User: The target is DUF5872 domain-containing protein.

Target sequence: MGYSWMSYASAAKHIPEAKRLRVSTVARSSGGFMGNYKRAGSSSKMNKRPLGRNTVGGKTWGQKREAFIKRHLAQYKKNKTERRWYALVMWAYKPGTKPSVKNKKSKRKTTKRSMTKNRPRSTRR

Starting minibinder sequence: DIRRRVIRIIRRAKDRGKSNDDAIEMATKYLERARRRARGSRAGRRAVDDGFVLLYDIADLMFDD

Predicted structure:
């Protein structure tokens, strides 16, 4: 249990604003993290809940959550934006106080950031 | 094939100039409909769940501010 869990109720309070910001659409869906968390009923059960209905493979929502948070928390720490904060909260992880609106310091340009550098397509850049 | 349809939805949306958010939303809506249709079918639910996992990976790669 590497990353603490918000309760479903606590995380779900943020769904309306995440929707307005169009963040975490999949996580907010009935088949996504939040929908599965609601059905699981507790973080303990969600942690053990199979990722798919497949009984092979062994991956759980807890394992998927851990991988997601590891990647996205690192990104959040580099640039604390509201969108990145909500992305983590929709996986029941609160990384700290929500960033202020004054985070509009220098608008990040869509410069190459090493996310996907070897492709001209937008999917990796 | 659920996974192929997810990819096709995303590709078509991007070809039409839709935003990443719009493309992801369109694929999510498809999967939610497919999930409802798969009620009572173990194989069907498994396929849809795998489609959601794929969409998560796609969305994570396409995520922007």
């Amino acid at each position: 249990m590497g990353y603490s869990w918000m309760s479903y109720a606590s995380a779900a309070k943020h769904i309306p604003e995440a929707k307005r910001l169009r963040v975490s659409t999949v996580a907010r869906s009935s088949g996504g993290f939040m929908g599965n968390y609601k059905r699981a009923g507790s973080s303990s059960k969600m942690n053990k809940r199979p990722l798919g209905r497949n009984t092979v493979g062994g991956k759980t929502w807890g394992q998927k959550r851990e991988a997601f948070i590891k990647r996205h928390l690192a990104q959040y720490k580099k640039n604390k934006t509201e969108r990145r904060w909500y992305a983590l909260v929709m996986w029941a992880y609160k990384p700290g106080t929500k960033p202020s609106v004054k985070n509009k310091k220098s608008k990040r340009k869509t410069t190459k950031r090493s996310m996907t550098k070897n492709r001209p397509r937008s999917t990796r850049r | 094939d659920i996974r192929r349809r997810v990819i096709r939805i995303i590709r078509r949306a991007k070809d039409r100039g839709k935003s990443n958010d719009d493309a992801i939303e369109m694929a999510t809506k498809y999967l939610e409909r497919a999930r409802r249709r798969a009620r009572g079918s173990r194989a069907g639910r498994r396929a849809v769940d795998d489609g959601f996992v794929l969409l998560y990976d796609i969305a994570d790669l396409m995520f922007d501010d």

Advisor: All structures and outcomes here are computed predictions, untested by experiment.

User: Binder Asp65, in the tail, forms a salt bridge with target Arg84. What does D65W do?

Advisor: Predicted binding is essentially unchanged, so the starting design remains the parent, the best so far. Trp65 lies against target Ser24, Phe68 and His72, perhaps offsetting the lost bridge and binder Phe63's lost contact with target Ala87.

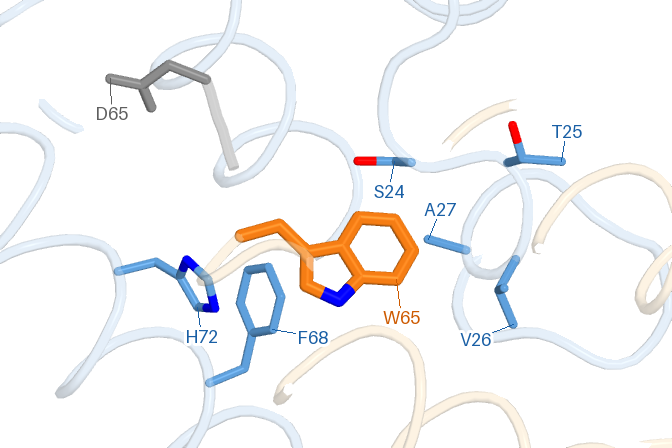
D65W near target Ser24, Phe68 and His72, with the old binder overlaid on the new pose: old side chain gray, new orange, target residues blue. The close-ups each come from a single predicted structure, whose polar contacts are dashed; the text goes by what most predictions agree on, which may be fewer bonds.

User: What about Y56E/D60E, in the third helix? Tyr56 touches target Val26, Ala27, Trp61, Lys64 and Trp91, among others; Asp60 pairs with target Arg71 and His72.

Advisor: This variant far outperforms the parent in silico and replaces it. Glu56 retains target Val26 and Trp91 and hydrogen-bonds to Ala27's backbone. Glu60 keeps its partners and also reaches target Phe68. Long acidic side chains plausibly suit this basic surface, though neither substitution can be credited alone.

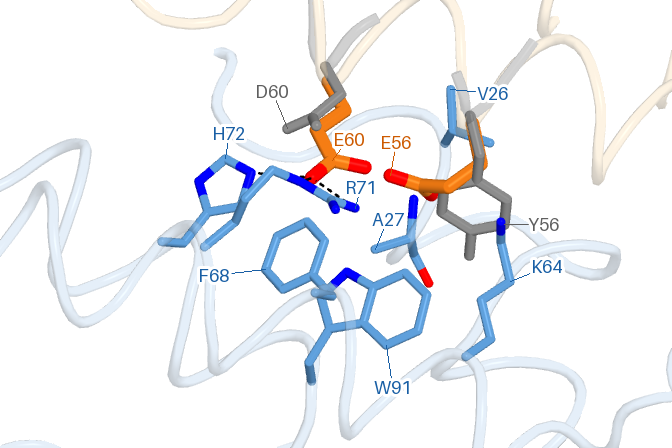
Y56E/D60E with target Val26, Ala27, Phe68, Arg71, His72 and Trp91.

User: Next is I24Q/R35Y, in the second helix. Ile24 grazes target Thr25 and Val26, and Arg35 sits near the like-charged target Arg39.

Advisor: Predicted binding is reduced. Gln24 meets target Val26, Tyr35 finds no stable partner, and binder Glu32 loses its bond to target Ser30's backbone. Replacing a hydrophobic residue may also disturb the binder's own packing.

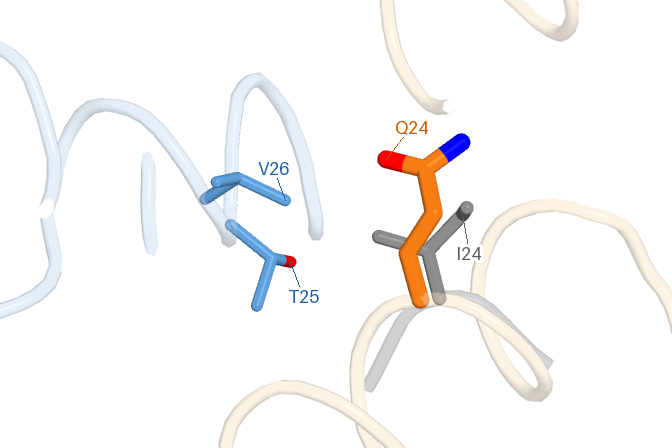
I24Q beside target Thr25 and Val26.

User: Binder Phe52 rests on target Gly31. How does F52N fare?

Advisor: It underperforms in silico. Asn52 stays on target Gly31 and hydrogen-bonds to its backbone. Glycine leaves the backbone exposed, and a flat ring probably covers it better than a small amide does.

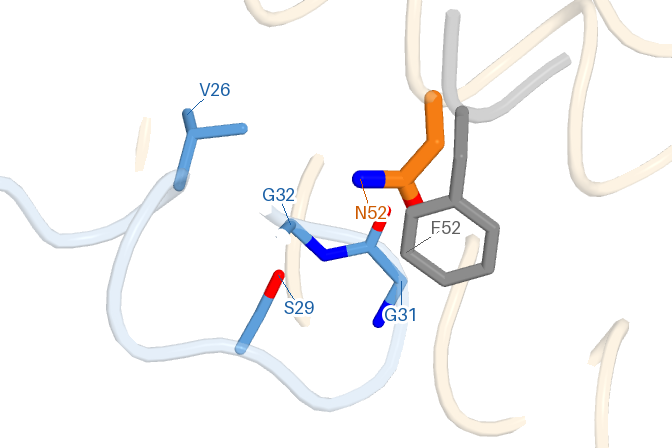
F52N with target Ser29, Gly31 and Gly32.

User: And E56F/D65Y? Glu56 contacts target Val26, Trp91 and the Ala27 backbone, while Asp65 now only brushes target Arg83.

Advisor: The pair reduces predicted binding. Phe56 lies against target Lys64, Phe68 and Trp91, and Tyr65 has no lasting contact. Losing the Ala27 hydrogen bond, or two negative charges, could be responsible.

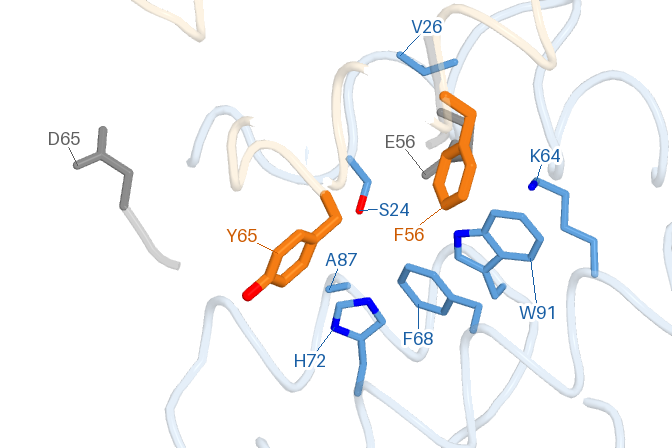
E56F/D65Y with target Val26, Lys64, Phe68 and Trp91.

User: Binder Glu32 hydrogen-bonds to target Ser30's side chain and backbone, and Leu55 touches target Val26. What happens with E32Q/L55I?

Advisor: Predicted binding is reduced. Gln32 touches target Ser29 but keeps only the backbone bond to Ser30, while Ile55 still meets Val26. A neutral amide is a weaker acceptor than a carboxylate, which may matter, as may isoleucine's branching within a helix.

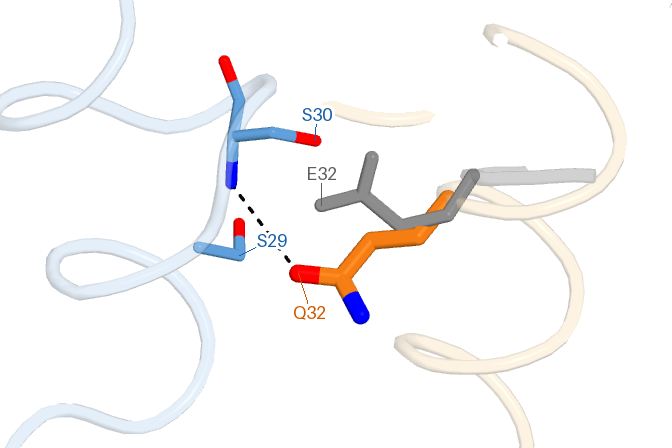
E32Q beside target Ser29 and Ser30.

User: How about R46Q/F52R? Arg46 skims target Gly52, and binder Phe52 covers target Gly31.

Advisor: This variant underperforms by a wide margin in silico. Gln46 meets target Arg53; Arg52 touches target Val26 and bonds to Gly31's backbone. Binder Glu32 loses its bonds to target Ser30. As with asparagine, a hydrogen bond at 52 seems a poor substitute for the ring, although Gln46 may contribute.

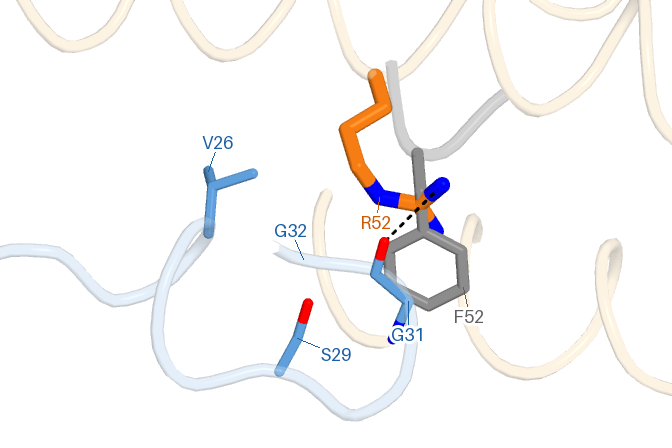
F52R with target Val26, Ser29 and Gly31.

User: In the binder's tail, Phe63 lies against target Arg83, Arg84 and Ala87. What does F63W give?

Advisor: Predicted binding is improved, and this becomes the parent. Trp63 keeps target Ala87 and shifts to His72 and Gln75, hydrogen-bonding to the latter. Binder Glu60 adds a backbone bond to target Arg71. The indole probably helps by offering a broader surface and a donor that phenylalanine lacks.

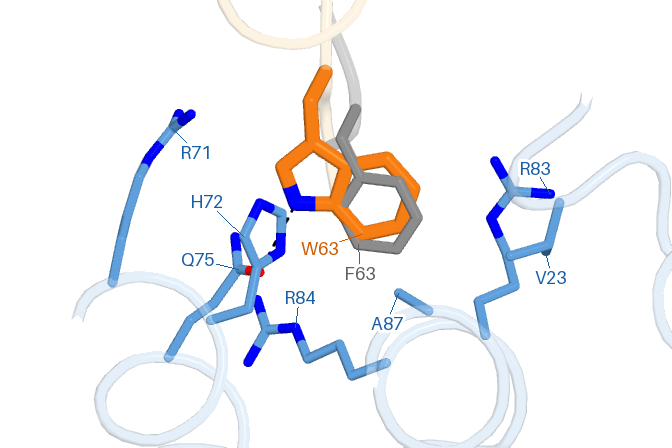
F63W with target His72, Gln75, Arg83, Arg84 and Ala87.

User: Now E56L/D64P. Glu56 nestles against target Val26, Lys64 and Trp91; binder Asp64 has no consistent partner.

Advisor: The variant underperforms in silico. Leu56 keeps those contacts and adds target Trp61, and Pro64 stays unengaged. Binder Trp63 loses target His72 and its bond to Gln75, so proline may distort the tail; the lost charges could also count.

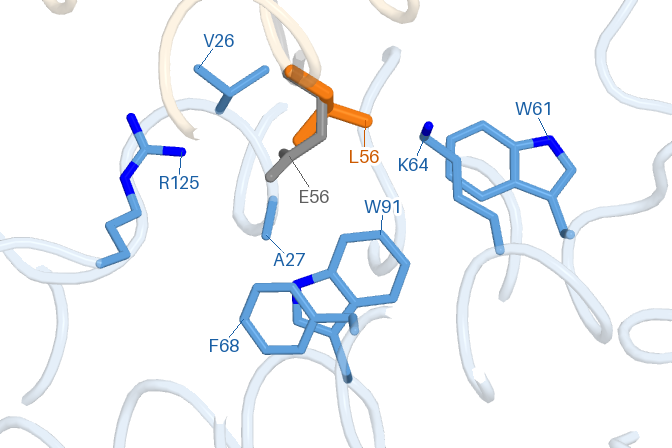
E56L with target Val26, Trp61, Lys64 and Trp91.

User: Binder Thr28 sits against target Thr25. What is the effect of T28Y?

Advisor: Predicted binding is sharply reduced. Tyr28 touches target Thr25 and Ser29, while binder Trp63 loses its packing with target Gln75. The bulky ring may nudge the binder out of position, though the contacts don't explain so large a drop.

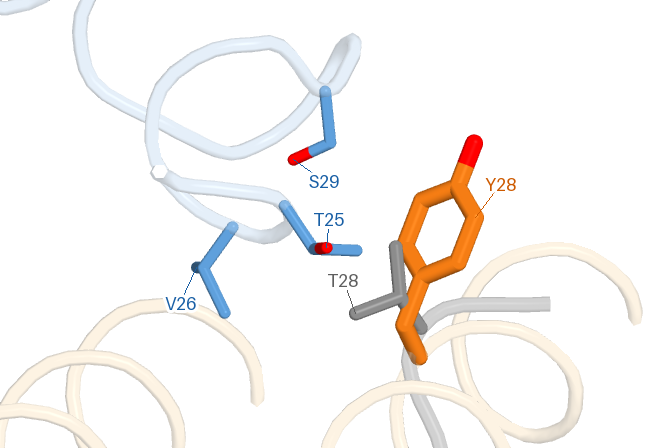
T28Y with target Thr25, Val26 and Ser29.

User: And T28Q/R35D, given Thr28's contact with target Thr25 and Arg35's closeness to target Arg39?

Advisor: It substantially underperforms in silico. Gln28 also extends to target Ser29, and binder Trp63 again slips from target Gln75. Asp35 merely grazes target Ser30, forming no bridge with Arg39. This fits limited room at 28, though Asp35 could share the blame.

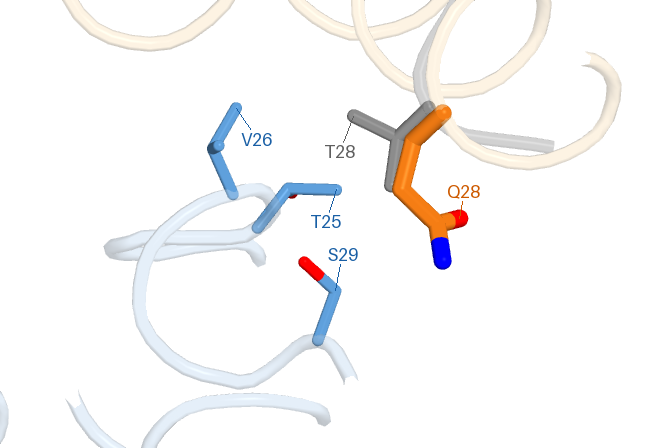
T28Q with target Thr25, Val26 and Ser29.

User: Binder Val53 only lightly contacts target Leu51, Trp61 and Lys64. What about V53I?

Advisor: Predicted binding is about the same, and the parent stays. Ile53 settles against target Trp61, but one extra carbon apparently buries too little to matter.

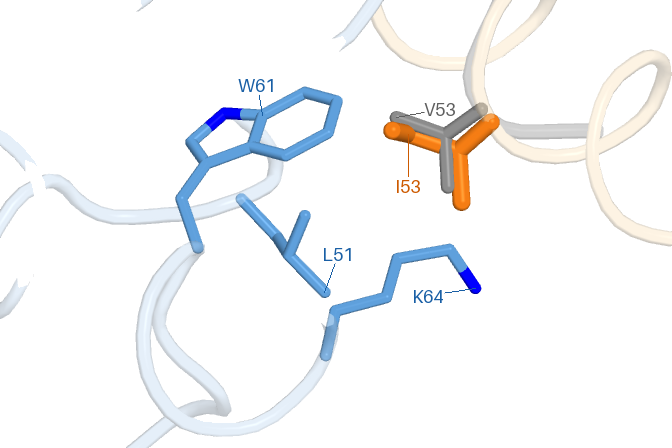
V53I with target Leu51, Trp61 and Lys64.

User: Next comes D57A/W63Y. Asp57 forms a salt bridge with target Lys64; Trp63 engages target His72, Gln75 and Ala87.

Advisor: A large reduction in predicted binding follows, and the pose shifts. Ala57 has no stable contact, and Tyr63 only brushes target Thr123. Two likely anchors vanish together, so their shares can't be separated.

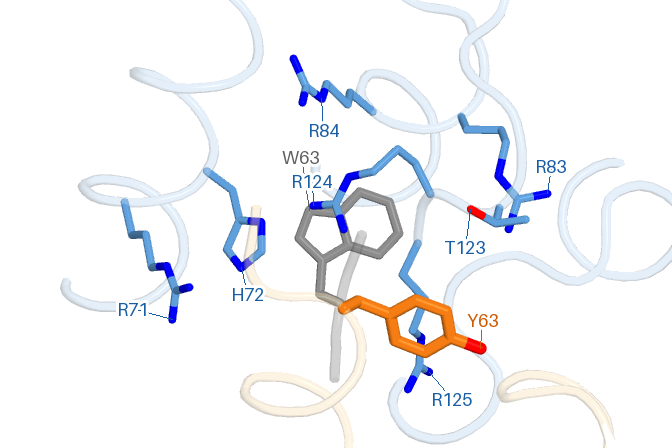
W63Y with target Arg71, His72 and Thr123.

User: What of R46K/E60V? Arg46 leans on target Arg53. Glu60 touches target Phe68, bridges to Arg71 and hydrogen-bonds to His72.

Advisor: It badly underperforms in silico. Lys46 retains target Arg53. Val60 touches the same target residues as glutamate but loses the polar bonds, which seems a likelier cause than the conservative substitution at 46.

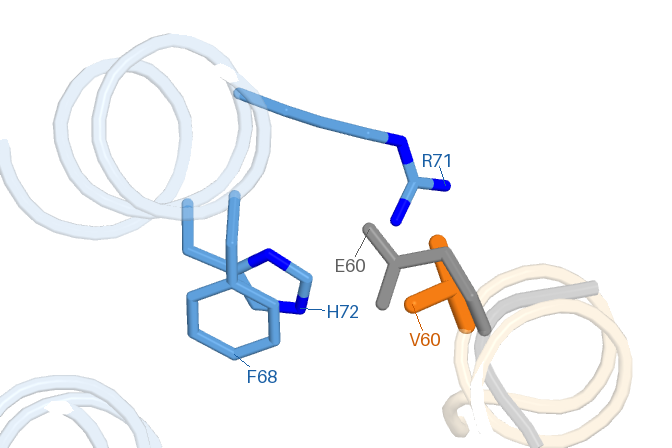
E60V with target Phe68, Arg71 and His72.

User: Binder Arg35 still lies near target Arg39. How does R35L compare?

Advisor: Predicted binding is effectively unchanged, so it isn't carried forward. Leu35 rests on target Ser30, while binder Asp21 loses its bridge to target Arg83. The repulsion may be minor, or its relief offset.

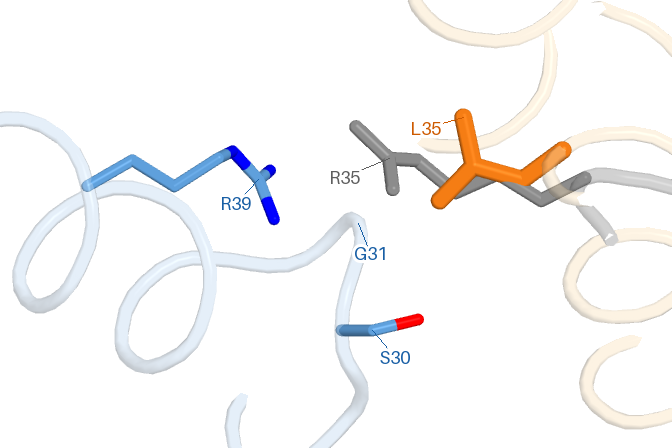
R35L with target Ser30, Gly31 and Arg39.

User: And E56F/D65S? Glu56 touches target Val26, Lys64 and Trp91, and in this parent Asp65 bridges to target Arg84.

Advisor: Together they greatly reduce predicted binding. Phe56 again trades target Val26 for Phe68, and Ser65 holds nothing steadily. Since tryptophan was tolerated at 65 in the starting design, suspicion falls on Phe56, but the bridge may matter more now.

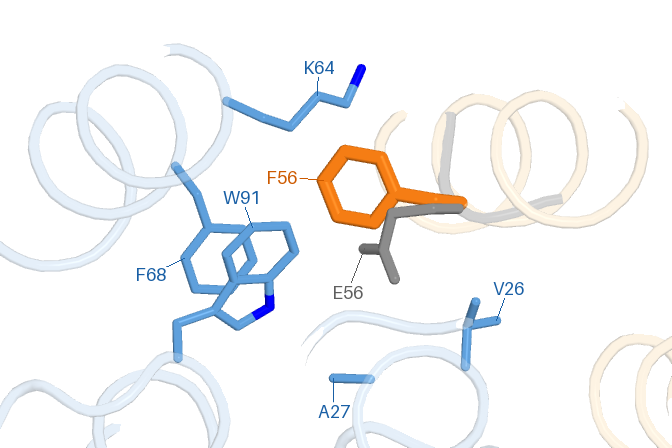
E56F with target Val26, Lys64, Phe68 and Trp91.

User: Binder Asp49 grazes target Gly31, and Phe52 covers target Ser29 and Gly31. What does D49E/F52K do?

Advisor: It falls far below the parent in silico. The binder's placement is too uncertain to describe new contacts. Exchanging the ring for a positive charge near a basic target is a plausible cause, though untested alone.

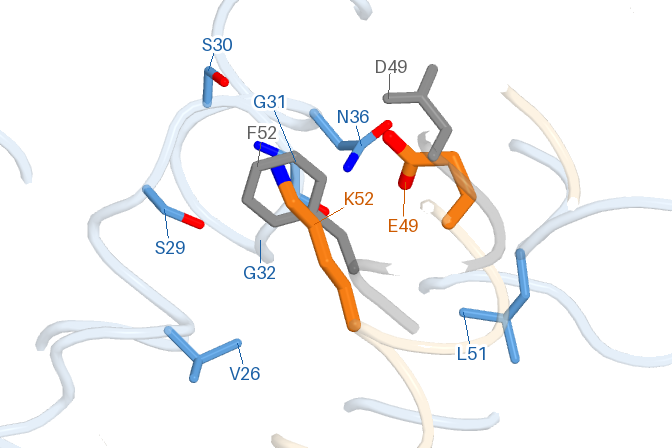
D49E/F52K with target Val26, Ser29, Ser30 and Gly31.

User: What about E60S, where Glu60 engages target Phe68, Arg71 and His72?

Advisor: Predicted binding is reduced. Ser60 retains only its backbone bond to target Arg71, and binder Asp65's bridge to target Arg84 disappears. As with valine, this suggests the carboxylate matters, and here the substitution is isolated.

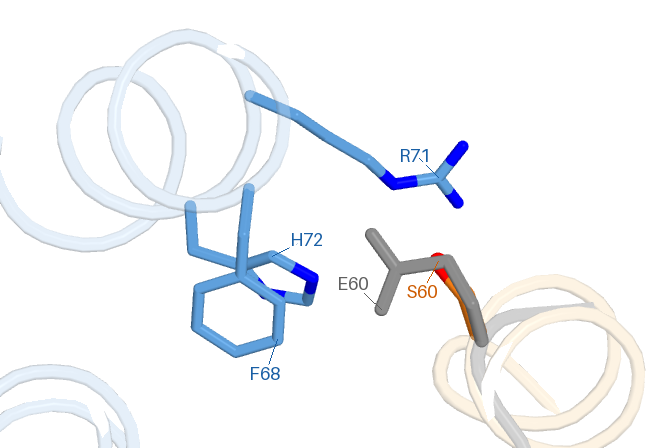
E60S with target Phe68, Arg71 and His72.

User: And D21G/E56R? Asp21 touches target Arg22 and bridges to Arg83; Glu56 lies against target Val26, Lys64 and Trp91.

Advisor: Predicted binding is drastically reduced, and no reliable pose emerges. Arginine may be repelled by target Lys64, while glycine removes a salt bridge and could loosen the second helix.

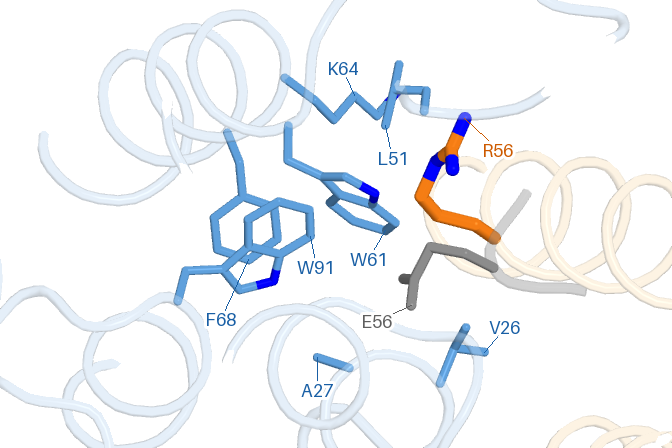
E56R with target Val26, Trp61, Lys64 and Trp91.

User: Which design is best overall, and what does this target want?

Advisor: The best carries Y56E/D60E/F63W. It far outperforms the starting design in silico, with a confidently predicted interface.

Final sequence: DIRRRVIRIIRRAKDRGKSNDDAIEMATKYLERARRRARGSRAGRRAVDDGFVLLEDIAELMWDD

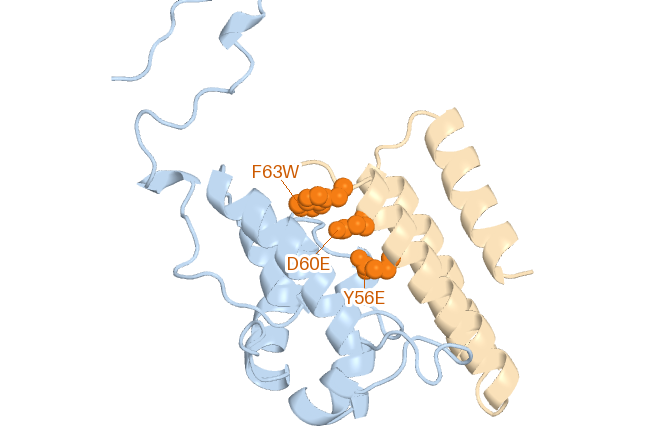
The final complex, target pale blue and binder pale orange, with side chains that differ from the start as orange spheres.

The predictions favor acidic side chains facing this basic target, supported by well-placed aromatic rings. The clearest preferences are glutamate at binder position 60 for target Arg71 and His72, tryptophan at 63 for target Gln75 and Ala87, and phenylalanine at 52 over target Gly31. Binder Thr28, against target Thr25, seems to need to stay small.

Glu56 against target Val26, Lys64 and Trp91 is also favored, though it was only changed alongside other positions. The same caveat covers binder Asp21, Glu32 and Asp57, which pair with target Arg83, Ser30 and Lys64, respectively. Positions 35 and 53 tolerate leucine and isoleucine without gain.

The predictions argue against bulk at 28, polar or positive residues at 52, and removing the acids at 56 and 60.